The starting design is a 121-residue nanobody that sits against an SseB family protein from Streptomyces, using all three CDR loops and part of its framework. The structures here are modeled, and every effect on binding is a prediction drawn from them, not a measurement.

Target, possibly a single domain: MPLADEVAAVHEGQPNPAALIGEFRRTSVLVPLVNDSLMSAELDGIRWIYAFTDEDALSRFAAARGSEPGTEWQYVTAAGARLLDVLIPAMDGPTGVALDAGSEQGAVFPPVAGIVPDSAAVDISNAPHGGNE

Starting nanobody: QWQLVESGGGLVQAGGSLRLSCTASGFTISNYFMAWYRQTAGNEREWVAFIFYSGGTSYAKSVKGRFTISRDNAKNTVYLQMNSLKPEDTAVYYCATLYFSGRDGGLYTYWGQGTPVTVSS

Backbone model:
């Protein structure tokens, strides 16, 4: 899986950021739902949407959260590009993606120029820093 | 046992420079997205800079062109070079990373203790 190869390269000390972002954009990922909302965490003014490369990755996350083996999680499937270009600009406040949580071999995609559209990028638009914009 | 230790803060006149260091132990910084934040009295922490896995960098508009984030993987250390300092840069500066908890699968921020920077007029 090309996305998994690019993530592994990060953890091997040989990241290629353009390839990592490009492969994420082209890959269909699983996004869990909680009460019909996308599962996310808010940390320090940034919301992080949880996304998973496959059902095995989601299962590892579910196990880490204490789910019984075989518990079915509701999720949607979306191309990474749809998350970055459509969903994230529609969110209230700066939003990124946390890929493959529940594993130390995951990656994050922060809401910055070159990853999300400029309108959603904290280094370009009305970012949450300072709280005055 | 993870640890982030910031150093290099202090008092400096406007227009001056400081270099902050953040040395990590218990994990390898090259595998992590690293950040600097700052906090002034009575305010929430404000993002300053990110360094992406490969060394790709991003900066808050208020510091772009003046601050540079970098890292030395051999020393397991992240730096913030702060040039052309202004009084409004006065804050406690924090090094941080995001990590995935093995205990509950959650995403969390690990914070250093902070290093104070004061920029006088």
């Amino acid at each position: 899986m090309p996305l998994a190869d690019e993530v592994a390269a990060v953890h091997e000390g040989q990241p290629n950021p353009a390839a990592l972002i490009g492969e994420f954009r082209r890959t269909s990922v699983l996004v869990p739902l909680v009460n019909d909302s996308l599962m996310s965490a808010e940390l320090d003014g940034i919301r992080w949407i949880y996304a998973f490369t496959d059902e095995d990755a989601l299962s590892r996350f579910a196990a880490a959260r204490g789910s019984e083996p075989g518990t079915e999680w509701q999720y949607v499937t979306a191309a990474g590009a749809r998350l970055l270009d459509v969903l994230i600009p529609a969110m209230d406040g700066p939003t990124g993606v946390a890929l493959d949580a529940g594993s130390e071999q995951g990656a994050v995609f922060p809401p910055v120029a070159g990853i999300v559209p400029d309108s959603a990028a904290v280094d370009i638009s009305n970012a949450p820093h300072g709280g005055n914009e | 046992q993870w640890q982030l230790v910031e150093s290099g803060g202090g008092l400096v006149q406007a227009g001056g420079s400081l270099r902050l260091s953040c040395t990590a132990s218990g994990f390898t910084i090259s595998n992590y997205f690293m950040a600097w934040y700052r906090q002034t009295a009575g305010n929430e922490r404000e993002w300053v800079a990110f360094i992406f896995y490969s060394g790709g960098t991003s900066y808050a508009k208020s510091v772009k062109g003046r601050f540079t984030i970098s890292r030395d993987n051999a020393k397991n250390t992240v730096y913030l070079q702060m040039n052309s300092l202004k009084p409004e840069d006065t804050a406690v500066y924090y090094c941080a990373t995001l990590y995935f908890s093995g205990r509950d699968g959650g995403l969390y921020t690990y914070w250093g203790q902070g290093t104070p920077v004061t920029v006088s007029s």

Numbering runs sequentially along each chain, without an antibody scheme. The binder's F33, F50 and F52 gather around target P110, while its Y53 reaches toward target V10 and P15. In CDR3, L98, F100 and L107 cover a mostly nonpolar surface that includes target L43, W48, A98 and V108. The binder's Y37, T109 and W111 meet target D44.

Each round is compared with the reference, the best design so far. In round 1, Y53D makes predicted binding much weaker. The CDR2 tyrosine rests against target V10, P15, L20 and A107 and hydrogen-bonds to the backbone of target V108. The variant has no reliable modeled placement, but a short, charged aspartate is probably a poor match for this nonpolar patch.

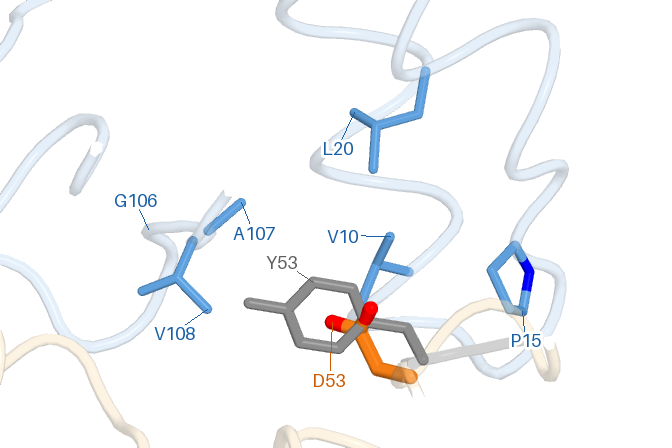
Y53D overlaid on the earlier design's pose, with the old side chain gray, the new one orange, and target residues including V10, P15, L20 and V108 blue. The close-ups each come from a single predicted structure, whose polar contacts are dashed; a bond that most other predictions lack is treated as absent in the text.

In round 2, what Y53F does is sharply reduce predicted binding. Phenylalanine keeps the ring and drops only the hydroxyl, yet the binder can no longer be placed with confidence. This suggests that the hydrogen bond to the target's V108 backbone matters alongside the ring's packing.

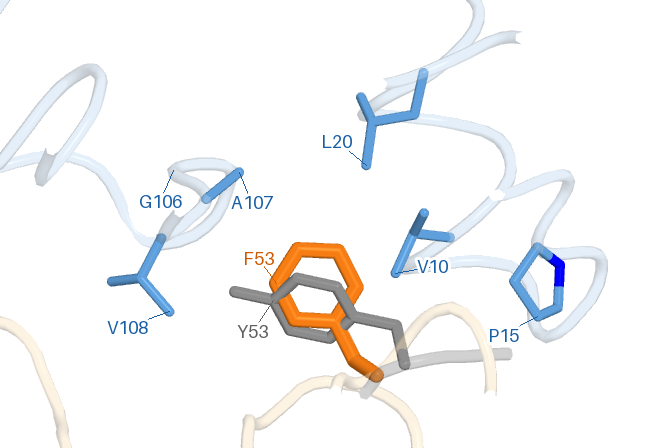
Y53F beside target V10, P15, L20 and V108.

The F52V variant of round 3 has a far lower predicted affinity than the reference. Binder F52 spans target P17, L20, P110 and I115, whereas valine only grazes P110. Binder Y53 also loses target A107, and binder L98 loses target V108. Valine is hydrophobic too, but seemingly too short to fill this space.

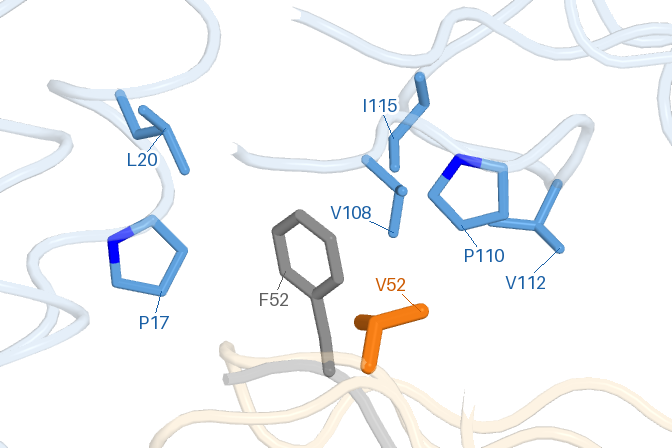
F52V among target P17, L20, P110 and I115.

Round 4 sets F33Y/F50I against the reference, and the computed outcome is strongly negative for binding. Binder F33 lies on target V108 and P110, and binder F50 on target I46, P110 and V112. The variant yields no trustworthy structure. Burying a hydroxyl or trading a ring for a smaller branched side chain could each hurt, and their effects cannot be separated.

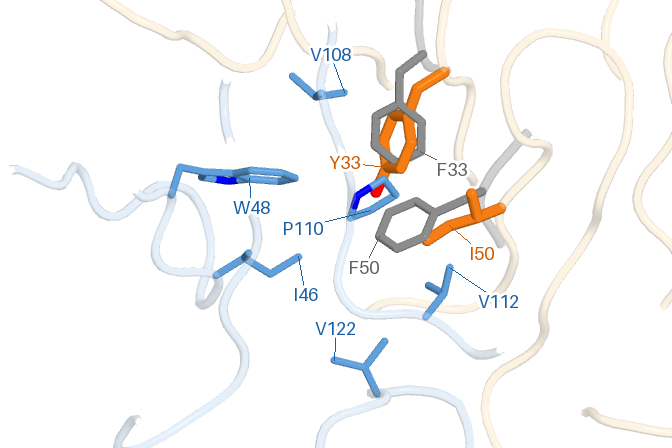
F33Y/F50I with target I46, V108, P110 and V112.

In round 5, Y108F/T109D makes predicted binding stronger, and the pair is carried forward as the new reference. Binder position 108 only brushes target L43 with either ring. Binder T109 gives up a hydrogen bond to target D44, and its replacement puts a negative charge near that acid, so the local contacts do not explain the gain.

Elsewhere in CDR3, F100 picks up target E104, the G105 backbone hydrogen-bonds to target R65, and binder G106 bonds backbone to backbone with target A101. Meanwhile binder F50 loses target P110, and binder F52 loses target P17 and L20. A better-seated CDR3 may outweigh these costs, though neither change can be credited alone.

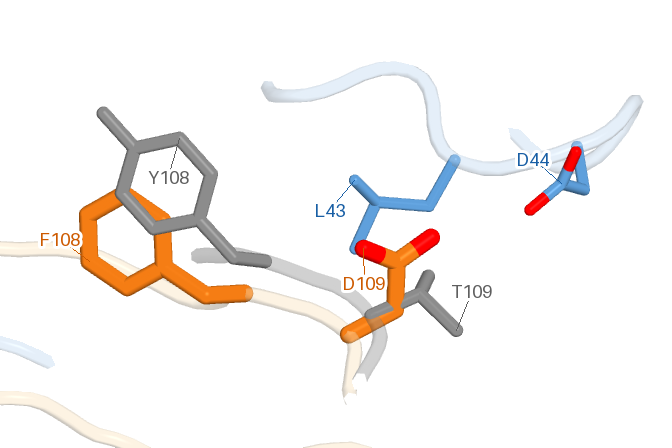
Y108F/T109D next to target L43 and D44.

What F100L/G102W does in round 6 is greatly reduce expected binding. Binder F100 contacts target A98, A101, E104, G106, A107 and V108, while binder G102 skims target A64 and the loop from G102 to E104. The variant's position is uncertain. Leucine may cover too little of the ring's broad site, or tryptophan may crowd the CDR3 loop.

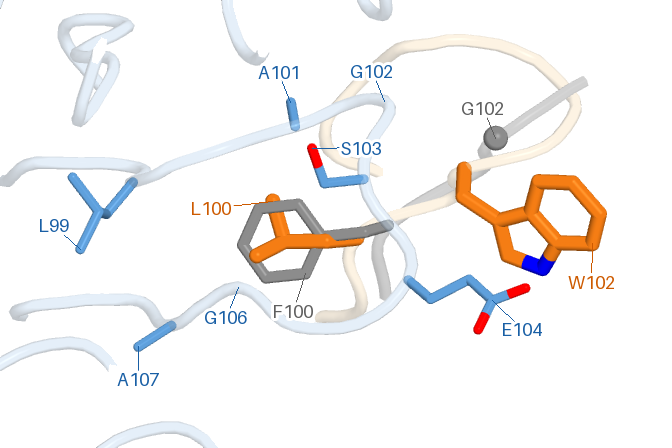
F100L/G102W near target A101, E104, G106 and A107.

In round 7, the modeled affinity of S54D/L98T is far below that of the reference. Binder S54 sits against target P15 and P17, and binder L98 against target L43 and W48. No dependable pose emerges, but both changes bring more polarity to nonpolar neighbors, and either could be responsible.

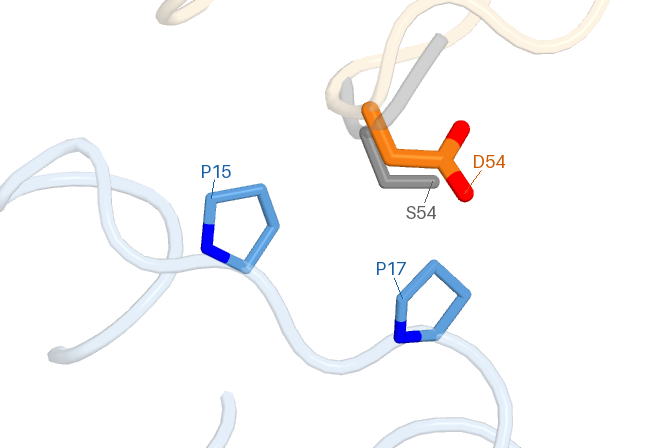
S54D beside target P15 and P17.

Round 8 compares G106S with the reference, and the computed result is strongly negative for binding. This binder glycine makes the backbone hydrogen bond to target A101, and with serine the complex is not confidently modeled. Glycine allows close approach and unusual backbone angles, so even a small side chain may disturb the bond.

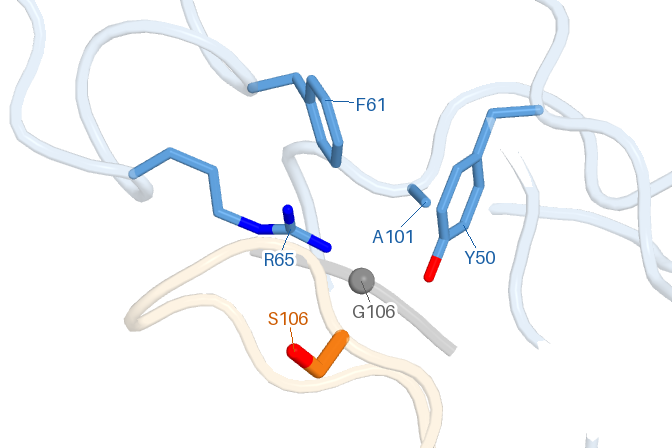
G106S overlaid on the earlier design's pose, with target Y50, F61, R65 and A101.

In round 9, Y53S makes predicted binding much weaker. The reference's tyrosine leans on target V10 and P15, and the serine variant finds no convincing placement. Serine has a hydroxyl but lacks the reach. Together with the aspartate and phenylalanine results, this implies that the site needs both the ring and the hydroxyl at its tip.

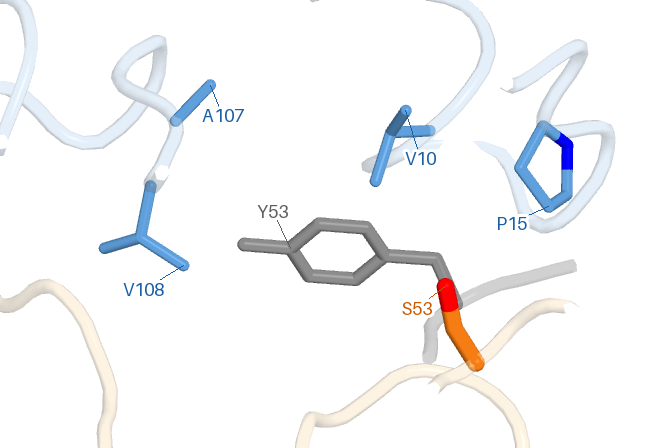
Y53S with target V10, P15, A107 and V108.

What S54G does in round 10 is greatly boost predicted binding, and it joins Y108F/T109D in the reference. Glycine has only slight contact with target P15 and P17, where serine packs. However, binder F52 regains target P17, and N31 in CDR1 forms hydrogen bonds to the backbone of target H11 and G13, although binder S58 loses its bond to target D123. Removing the side chain plausibly lets CDR2 and CDR1 settle more snugly.

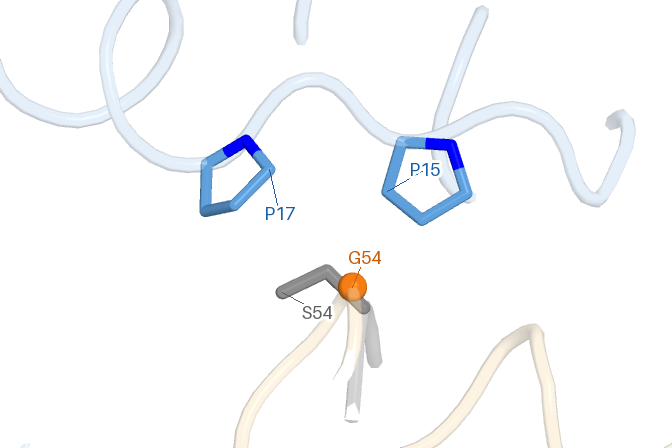
S54G beside target P15 and P17.

The Y59R/F100Y variant of round 11 has a much lower expected affinity than the reference. Binder position 59 hardly reaches target D123 either way. Binder Y100 keeps most of the phenylalanine's contacts and adds hydrogen bonds to the backbone of target L99 and A107, but loses target V108. Binder Y53 also stops packing against V108, and binder K61 loses its bond to target N126. The new bonds may not repay these losses, though the arginine could also contribute.

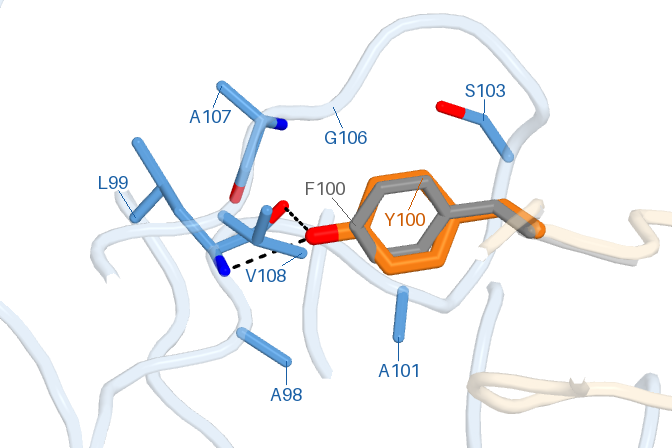
F100Y among target A98, L99, A107 and V108.

Round 12 tests F100Y/G106D against the reference, with a computed outcome that is strongly negative for binding. Binder D106 forms a salt bridge with target R65, but the backbone bonds from binder 106 to target A101 and from binder G105 to R65 disappear. Binder Y100 retains only target A101 and G106. Further away, binder N31 loses its bond to target G13, and binder Y53 leaves target P15. The charge pair seems to come at the expense of the overall fit, though neither change is isolated.

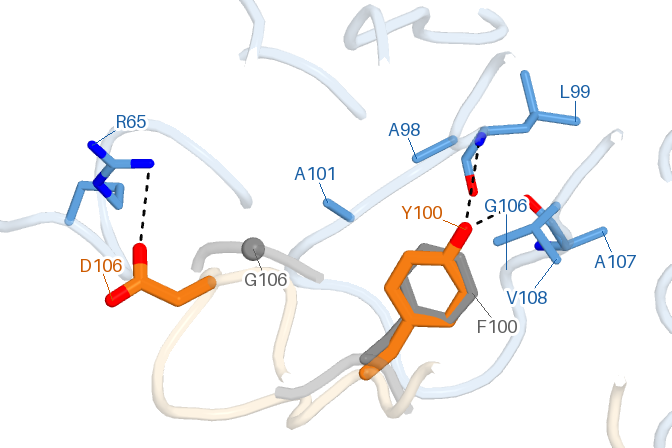
F100Y/G106D with target R65, A98, A101 and V108.

In round 13, F50W/S101Y makes modeled binding far weaker. Binder F50 fits against target I46 and V112, and binder S101 lies at the fringe of target A101, S103 and E104. Both replacements are bulkier, so crowding is plausible, but there is no reliable structure to show it.

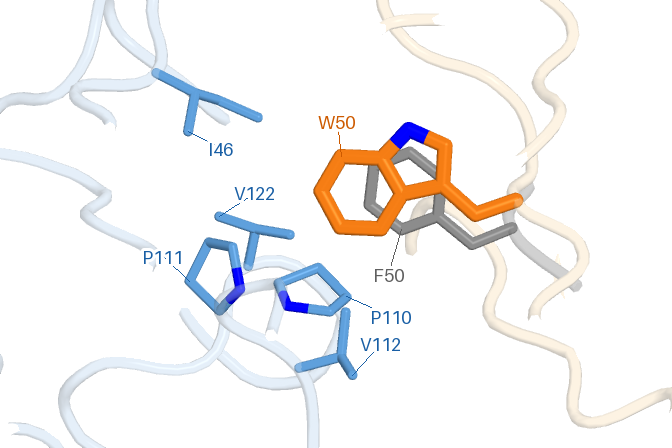
F50W near target I46, P110 and V112.

What G106P does in round 14 is steeply reduce predicted binding. Proline gains a contact with target A41, but the backbone bond to target A101 goes, as do the hydrogen bonds of binder N31 and K61. Proline is rigid and has no amide hydrogen. Since the serine and aspartate variants also fare badly, the likelier common cause is the loss of glycine itself.

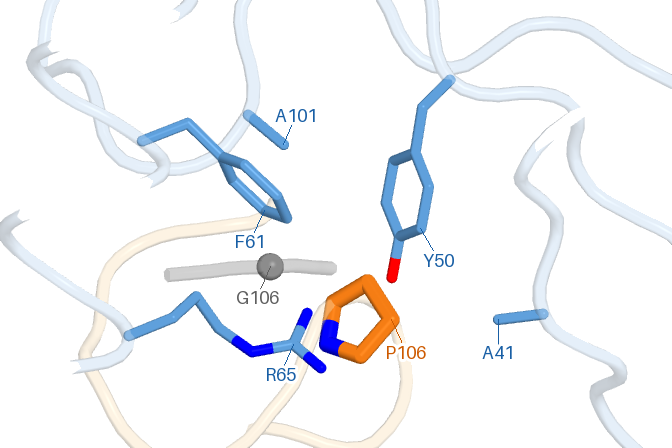
G106P with target A41, R65 and A101.

In round 15, the predicted affinity of G54V/L98W is far lower than the reference's. Binder V54 packs against target P15 and P17. Binder W98 trades leucine's contact with target W48 for L43 and D44, hydrogen-bonding to the latter. Binder Y37 and S58 gain hydrogen bonds too, but binder Y53 loses its packing against target A107 and V108. Added bulk at either site may push the binder off more valuable contacts.

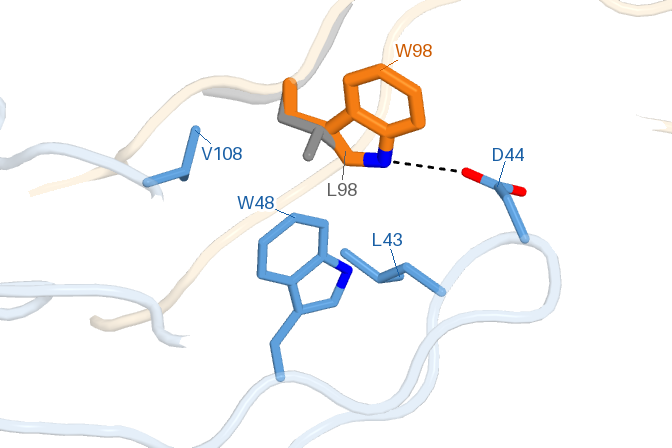
L98W among target L43, D44, W48 and V108.

The best design overall is S54G/Y108F/T109D, which has a confidently modeled interface and is predicted to bind far better than the start.

Final nanobody: QWQLVESGGGLVQAGGSLRLSCTASGFTISNYFMAWYRQTAGNEREWVAFIFYGGGTSYAKSVKGRFTISRDNAKNTVYLQMNSLKPEDTAVYYCATLYFSGRDGGLFDYWGQGTPVTVSS

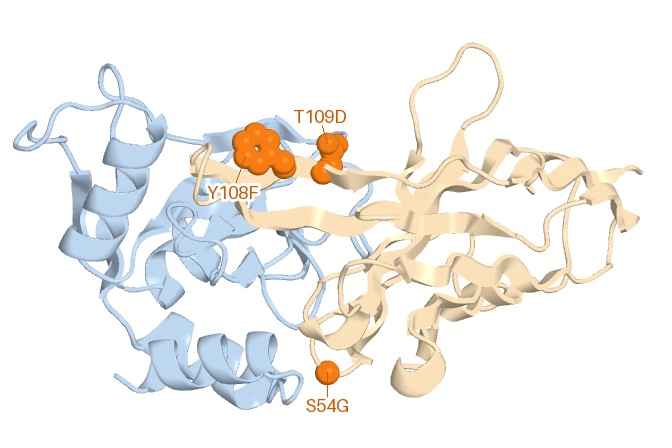
The whole final complex, with the target pale blue, the binder pale orange, and side chains that differ from the start as orange spheres.

Against this target, the predictions favor aromatic side chains on the nonpolar patches: binder F52 at target P17 and P110, and binder Y53 with its hydroxyl at the target's V108 backbone. Paired changes also support keeping the binder's F33, F50, L98 and F100. Glycine is favored at binder 54 and 106, apparently because it helps the loops form hydrogen bonds to the target backbone, and binder F108 and D109 are supported only together. The predictions argue against shrinking the central rings, putting polar groups on nonpolar surfaces, or adding bulk to closely fitted loops, even when that creates a new hydrogen bond or salt bridge.